Notes on a Designed Minibinder for a Hydroxylase-Like N-Terminal Domain

The binder covers a patch of strands and a short loop on the gamma-butyrobetaine hydroxylase-like N-terminal domain-containing protein from Verrucomicrobiota. Nothing here was measured at the bench: the structures and the binding outcomes are all computed.

Target sequence: MPQLTPTNIQPIGSELAIAWSDGTESYLPLEALRRACPCAACGGEPDVLGRIIRPEVTYTPQSFVLKGFSVVGGYALQPSWADGHGTGLYTFPYLQRLAAEAASGQTP

Starting binder, 82 residues: NHHFYNTPRGRRILRRFLRRLRALIRFKLSNILRRGGSKGEIRRAARAIVRRAKLYAKEEGVSAKDAEELAIINIIEYIKAN

The two are predicted to dock like this:
């Protein structure tokens, strides 16, 4: 079965809305998206012993403001943030996992 | 409450809510309308818009009643324009 791909991507207030090729939709809070950035500068890299060395990331209010995004290679989303950060490649399965986590953690 | 929305704070709340609502409407309806989607598809999308608009309204401080009314008005306006 082919992997789900986005058919529409839209910022809506403080969230990013994604329509998937199977007709389902994801709504990702922008702060959660930014804090889950998978790039080495945010998520760290394994050292020679396989341990993840996590850098300290300092956020400003602009870190959570989305300037834009692009779809890369048909497999990932690359957001551009107002603080100048733009190195994160979020694969479509990763976005789906983050969206599922955001939905399960929502409280009124 | 119409009176609340005539204050500076109320106008700011309404503007933020309407911006989100219009973006949501475009997100849900633009492709359906472009491809000539059925009345059933449009109706289902409209109901989903109203449900999510109420979530946004709760976040912004807009009543659920106002959210539903504004959503219906803006859905109709969007359909007429597209």
């Amino acid at each position: 079965m082919p992997q789900l791909t986005p058919t529409n991507i839209q910022p809506i207030g403080s969230e990013l809305a994604i329509a998937w090729s199977d007709g389902t939709e994801s709504y990702l809070p922008l702060e959660a998206l930014r804090r889950a950035c998978p790039c080495a500068a945010c998520g760290g890299e394994p050292d020679v012993l396989g341990r993840i060395i996590r850098p300290e990331v300092t956020y400003t209010p602009q870190s959570f403001v989305l300037k834009g995004f692009s779809v890369v290679g048909g497999y990932a989303l690359q957001p551009s943030w107002a603080d100048g950060h733009g190195t994160g490649l979020y694969t479509f399965p990763y976005l789906q996992r983050l969206a599922a986590e955001a939905a399960s953690g929502q409280t009124p | 409450n119409h009176h609340f929305y005539n204050t500076p704070r109320g106008r700011r709340i309404l503007r933020r809510f309407l911006r989100r609502l219009r973006a949501l409407i475009r997100f849900k309806l633009s492709n359906i309308l472009r491809r000539g989607g059925s009345k059933g598809e449009i109706r289902r999308a409209a109901r989903a818009i109203v449900r999510r608009a109420k979530l946004y309204a709760k976040e912004e401080g807009v009543s659920a009643k106002d959210a539903e009314e504004l959503a219906i008005i803006n859905i109709i306006e969007y359909i007429k324009a597209n």

On the target, the strand residues N8, Q10, P11, I12, E15, A17, I18, A19, E25 and Y27 form most of the patch, and G13 and S14 sit in a loop. It mixes greasy surface (I12, A17, I18, A19) with two acids, E15 and E25. The binder meets it with two helices. From helix 1, F27 lay across the strands, A23 and L24 packed on I12, K28 paired with E25, and R20 reached G13 and E15. From helix 2, R52 and Y56 both engaged E15. Each round below made one edit to the current lead, the best design up to that point.

Round 1. The edit was F27→G, in the middle of helix 1. F27 lay along the target from N8 to Y27, and its backbone hydrogen-bonded to N8. The F27→G variant was predicted to show much weaker binding than the current lead, so F27 stayed. The model gave no trustworthy placement for G27, so new contacts can't be read. The likely reason is size: glycine has no side chain to cover this greasy surface.

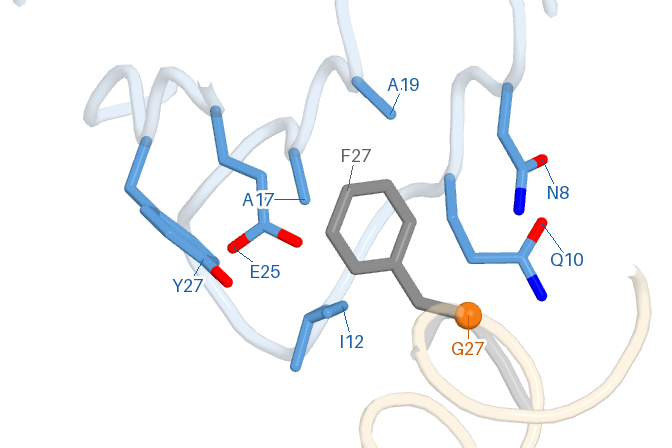
F27→G laid onto the earlier design's pose, with the old side chain in gray, the new one in orange and target residues, including N8, I12, A17 and Y27, in blue. The close-ups each come from a single predicted structure, whose polar contacts are dashed; the text goes by what most predictions agree on, which may be fewer bonds.

Round 2. The edit was A23→T, one turn before F27 on helix 1. A23 made a small contact with the target's I12. When A23→T was modeled, the complex with the target was stabilized, and T23 entered the current lead. T23 touched Q10 as well as I12. Elsewhere, the binder's E59 gained a hydrogen bond to S14, while F27's backbone lost its bond to N8. Threonine's slightly larger side chain probably filled the space better.

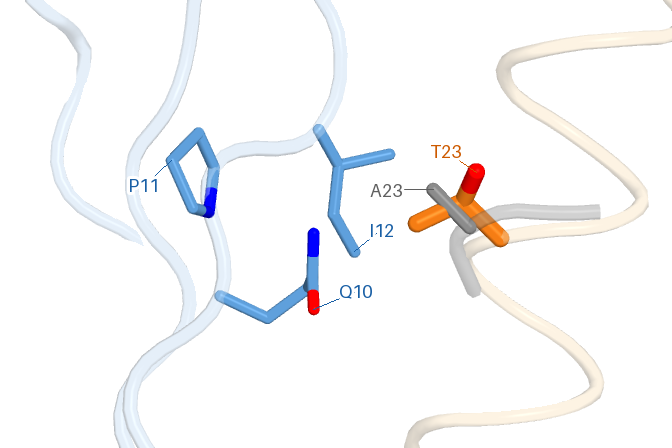
A23→T beside target residues Q10, P11 and I12.

Round 3. The edit was D66→E, on helix 3. D66 had no steady contact with the target. D66→E was predicted to render the binder neither more nor less potent at binding the target, and D66 was kept. E66 made no steady contact either. The edit keeps the negative charge and adds only a little length, away from the interface, so a flat result is unsurprising.

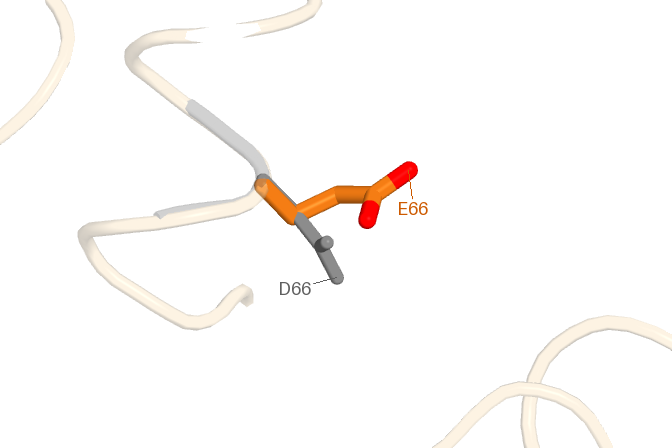
D66→E, with no target residue close enough to be drawn.

Round 4. The edit was R52→Q, on helix 2. R52 formed a salt bridge with the target's E15 and packed against its Y27. The R52→Q variant was expected to show much weaker binding than the current lead, which kept R52. No reliable pose emerged for Q52. Glutamine is polar but uncharged, so it can't replace the salt bridge, and that is the probable cost.

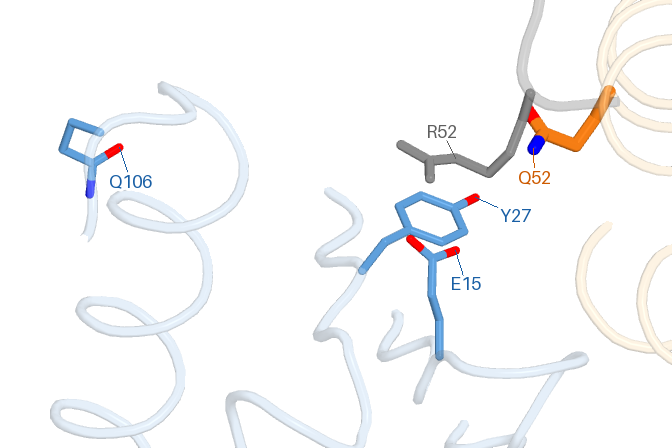
R52→Q beside target residues E15, Y27 and Q106.

Round 5. The edit was R52→M, at the same position, with the same E15 and Y27 contacts at stake. When R52→M was modeled, the complex with the target was strongly destabilized, and R52 stayed again. M52 still packed on Y27 but had no charge to offer E15. Y56 also lost its contacts with E15, and T23 its contact with Q10. Together with round 4, this suggests that the positive charge matters here, not just bulk.

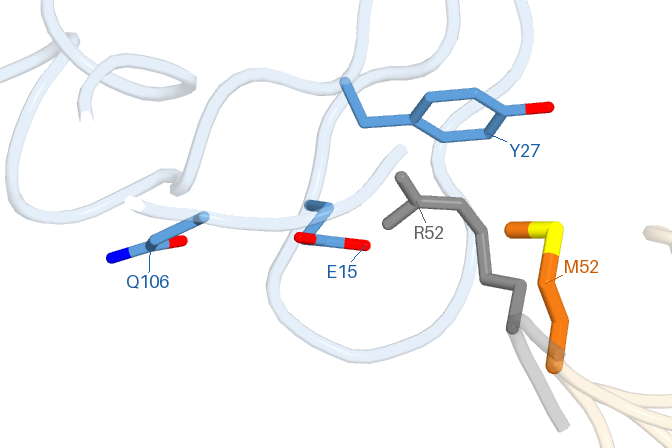
R52→M beside target residues E15, Y27 and Q106.

Round 6. The edit was K28→S, next to F27 on helix 1. K28 held a salt bridge with the target's E25. K28→S was predicted to render the binder less potent at binding the target, so K28 remained. S28 only grazed E25 and Y27. Serine is short and uncharged, which probably left E25 without a partner.

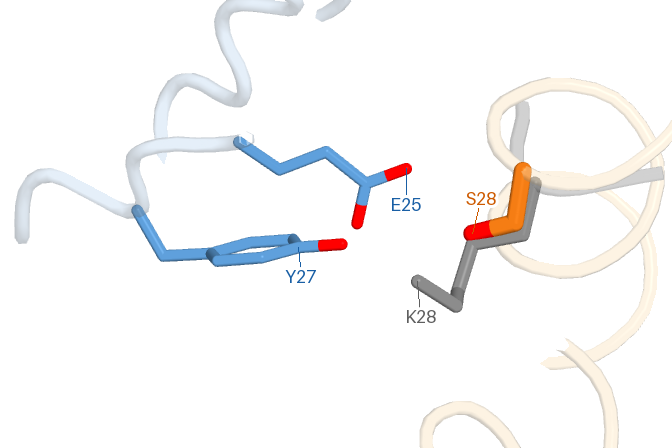
K28→S beside target residues E25 and Y27.

Round 7. The edit was Y5→H, in the loop near the binder's start. Y5 made no steady contact with the target. The Y5→H variant was predicted to show stronger binding than the current lead, and H5 was carried forward. H5 made no steady contact either, so the interface doesn't explain the gain.

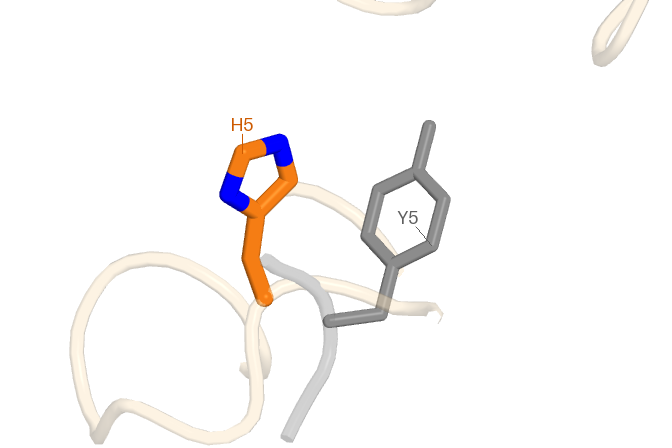
Y5→H, with no target residue close enough to be drawn.

Round 8. The edit was Y56→R, on helix 2. Y56 packed on the target's I12 and E15 and hydrogen-bonded to E15. When Y56→R was modeled, the complex with the target was strongly destabilized, and Y56 was retained. R56 paired with E15 and hydrogen-bonded to S14, but the contact with I12 was gone. A charged side chain is probably a poor substitute for an aromatic ring against I12, even with a salt bridge in return.

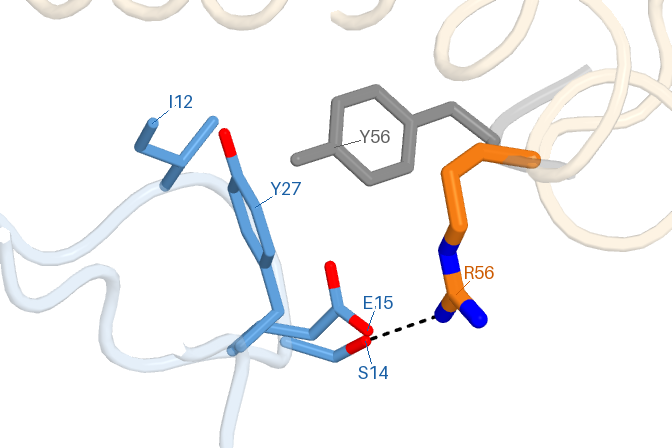
Y56→R beside target residues I12, S14, E15 and Y27.

Round 9. The edit was K28→R, which swaps one positive charge for another opposite the target's E25. K28→R was predicted to render the binder less potent at binding the target, and K28 stayed in the lead. R28 kept the salt bridge and also packed on E25, so its own contacts don't explain the loss. One possible cost lies elsewhere: the binder's E59 came close to the target's E15, and like charges repel.

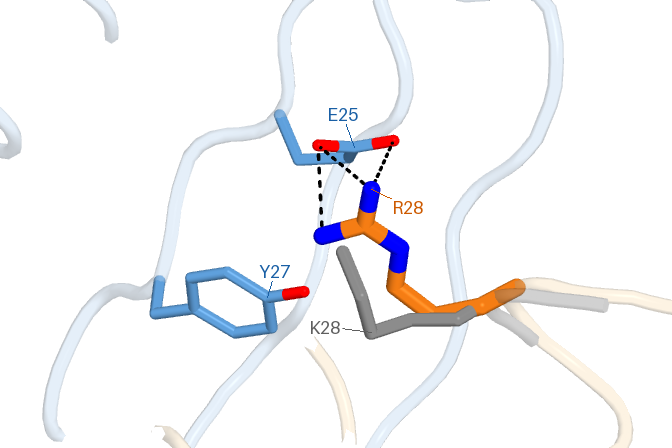
K28→R beside target residues E25 and Y27.

Round 10. The edit was E59→S, on helix 2. E59 hydrogen-bonded to S14 in the target's loop. The E59→S variant was expected to show weaker binding than the current lead, so E59 was kept. S59 had no steady contact with the target. Serine is polar but much shorter, and probably couldn't reach S14.

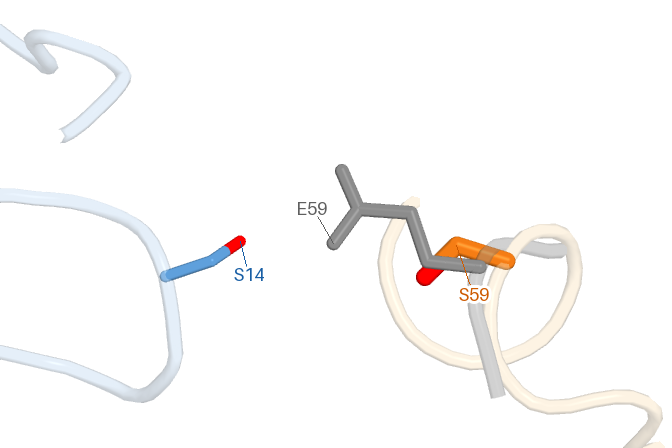
E59→S beside target residue S14.

Round 11. The edit was Y56→W, one aromatic side chain for another. Y56 was still packing on I12 and E15 and hydrogen-bonding to E15. When Y56→W was modeled, the complex with the target was destabilized, and Y56 held its place. W56 kept I12 but lost E15, although R20 now formed a salt bridge with that acid. The larger ring apparently didn't make up for the lost tyrosine contacts.

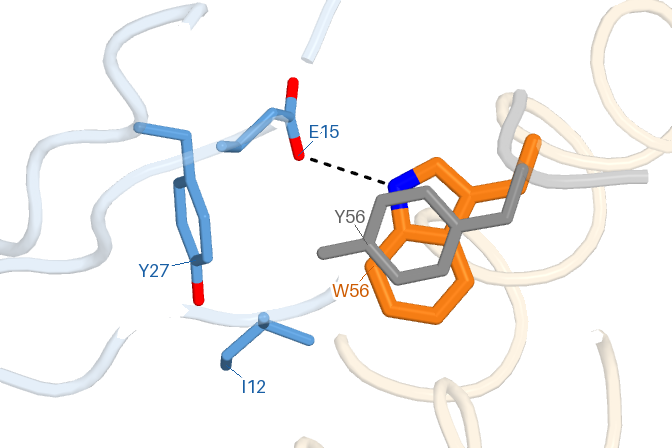
Y56→W beside target residues I12, E15 and Y27.

Round 12. The edit was Y56→F, which removes only the hydroxyl from the side chain that touched I12 and E15. Y56→F was predicted to render the binder much less potent at binding the target, and Y56 stayed. The model settled on no dependable pose for F56. Phenylalanine can't make a side-chain hydrogen bond to E15, which is the likeliest reason.

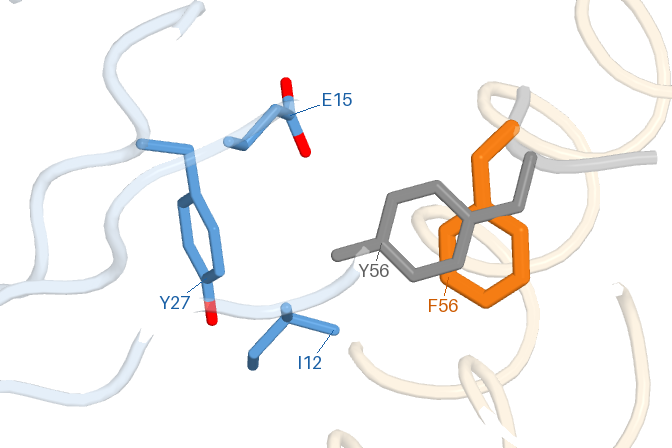
Y56→F beside target residues I12, E15 and Y27.

Round 13. The edit was R20→I, near the middle of helix 1. In the current lead R20 packed on the target's G13, its starting salt bridge with E15 no longer present. The R20→I variant was predicted to show stronger binding than the current lead, and I20 was carried forward. I20 also packed on G13, while T23 lost its contact with Q10. A greasy side chain may simply suit this spot better than a charge with no partner.

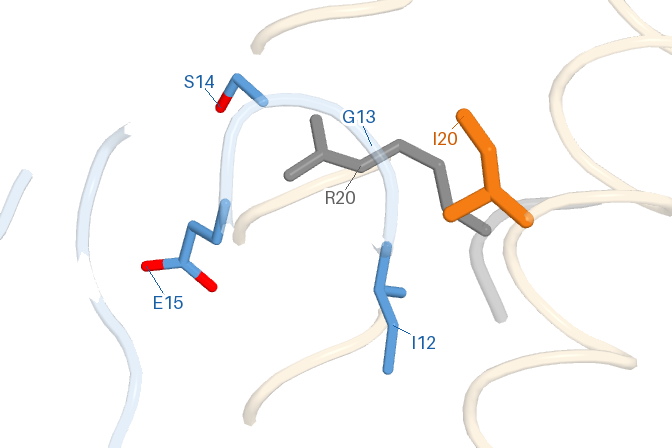
R20→I beside target residues I12, G13, S14 and E15.

Round 14. The edit was D66→E again, now in the updated lead. D66 still had no steady contact with the target. When D66→E was modeled, the complex with the target was essentially unaffected, and D66 remained. E66 touched nothing steadily, in keeping with a conservative change away from the interface.

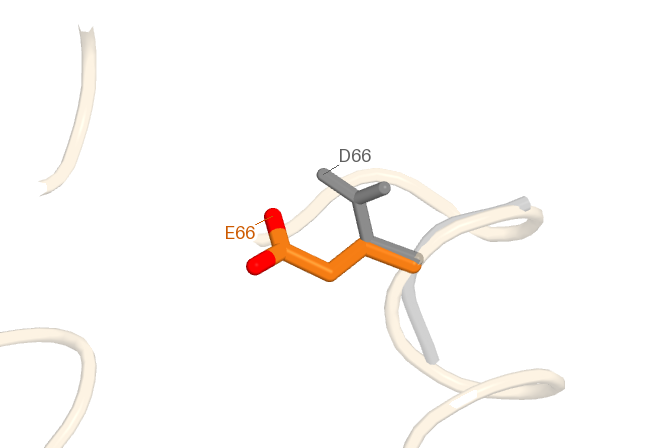
D66→E in the updated lead, with no target residue close enough to be drawn.

Round 15. The edit was T23→F, where T23 packed on I12. T23→F was predicted to render the binder much less potent at binding the target, so T23 stayed. F23 made only glancing contact with Q10, P11 and I12, though K28 gained packing on E25. The ring is probably too big for this spot.

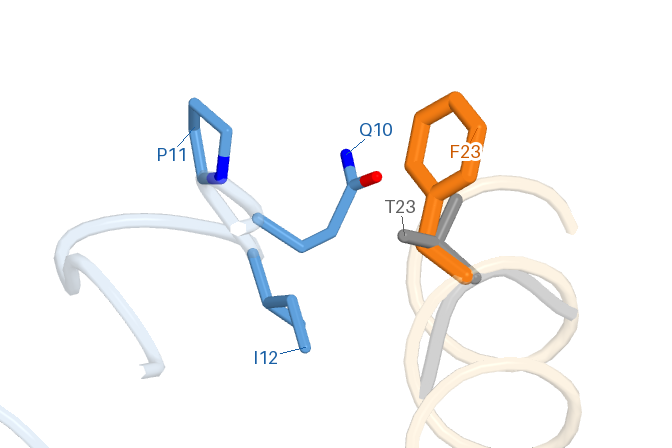
T23→F beside target residues Q10, P11 and I12.

Round 16. The edit was F27→W, at the broad contact running from N8 to Y27. The F27→W variant was expected to show binding on par with the current lead, and F27 was kept. W27 touched the same stretch of the target and added a hydrogen bond to Y27, while T23 regained Q10. Another large aromatic side chain seems able to cover this surface, but the extra contacts brought no predicted gain.

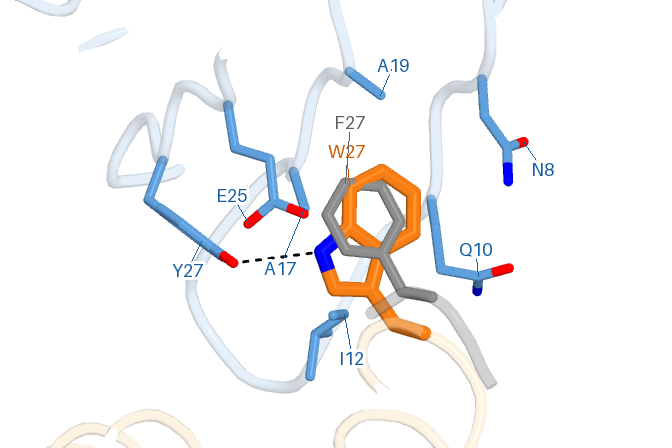
F27→W beside target residues including N8, Q10, I12, A17 and Y27.

Round 17. The edit was K28→Y, where K28 paired with E25. When K28→Y was modeled, the complex with the target was strongly destabilized, and K28 stayed. Y28 packed on E25 and hydrogen-bonded to the target's Y27, but F27 lost its own contact with Y27. Tyrosine carries no positive charge to balance E25, a likely part of the cost.

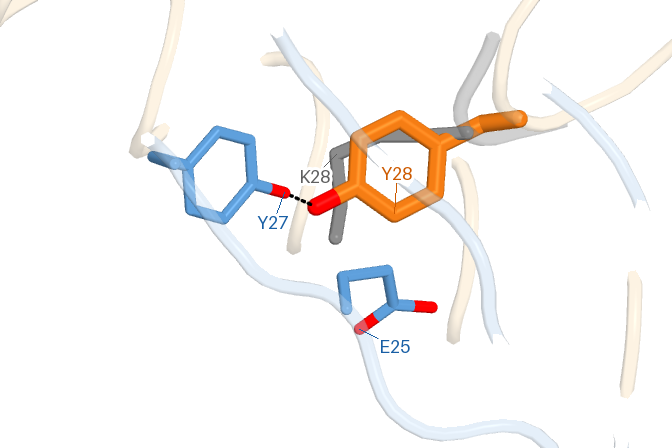
K28→Y beside target residues E25 and Y27.

Round 18. The edit was L24→N, on helix 1, where L24 packed on I12. L24→N was predicted to render the binder much less potent at binding the target, and L24 was kept. N24 still touched I12, and T23 regained Q10, but Y56 lost its packing on E15. A polar amide is probably a poor match for greasy I12.

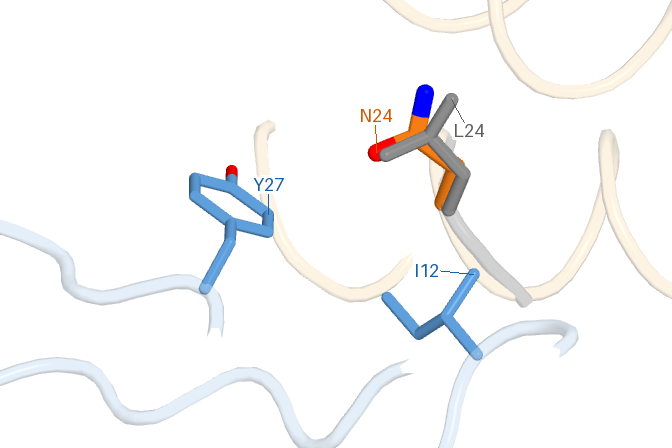
L24→N beside target residues I12 and Y27.

The best design overall was therefore the lead from round 13, carrying A23→T, Y5→H and R20→I. It was predicted to bind much more strongly than the starting design.

Final binder: NHHFHNTPRGRRILRRFLRILRTLIRFKLSNILRRGGSKGEIRRAARAIVRRAKLYAKEEGVSAKDAEELAIINIIEYIKAN

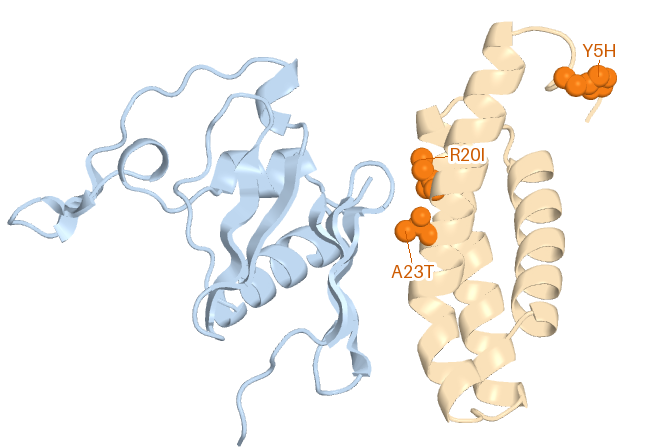
The whole final complex, with the target in pale blue, the binder in pale orange and the side chains that differ from the start as orange spheres.

What this target wants from a binder

The predictions favor a greasy center with charges matched around it. Position 27 needs a large aromatic side chain: F and W were predicted to do equally well, and G far worse. Position 24 favors leucine over polar asparagine against I12. Position 23 wants something small, with T ahead of A and F far too large. At position 20, isoleucine was predicted to beat arginine beside G13.

The target's acids call for specific partners. Position 52 needs arginine for E15, since neither Q nor M sufficed in the predictions. Position 28 favors lysine for E25; even arginine, with the same charge, was predicted to be weaker, so charge alone isn't enough. Position 56 wants tyrosine, which combines a ring for I12 with a hydrogen bond to E15; W, F and R each fell short. Position 59 favors glutamate, which reaches S14.

The predictions advise against removing the charge at 28 or 52, shrinking 27, or crowding 23. D66→E made no real difference in either round, and the predicted benefit of Y5→H remains unexplained by contacts, so it is a result to note rather than a rule to copy.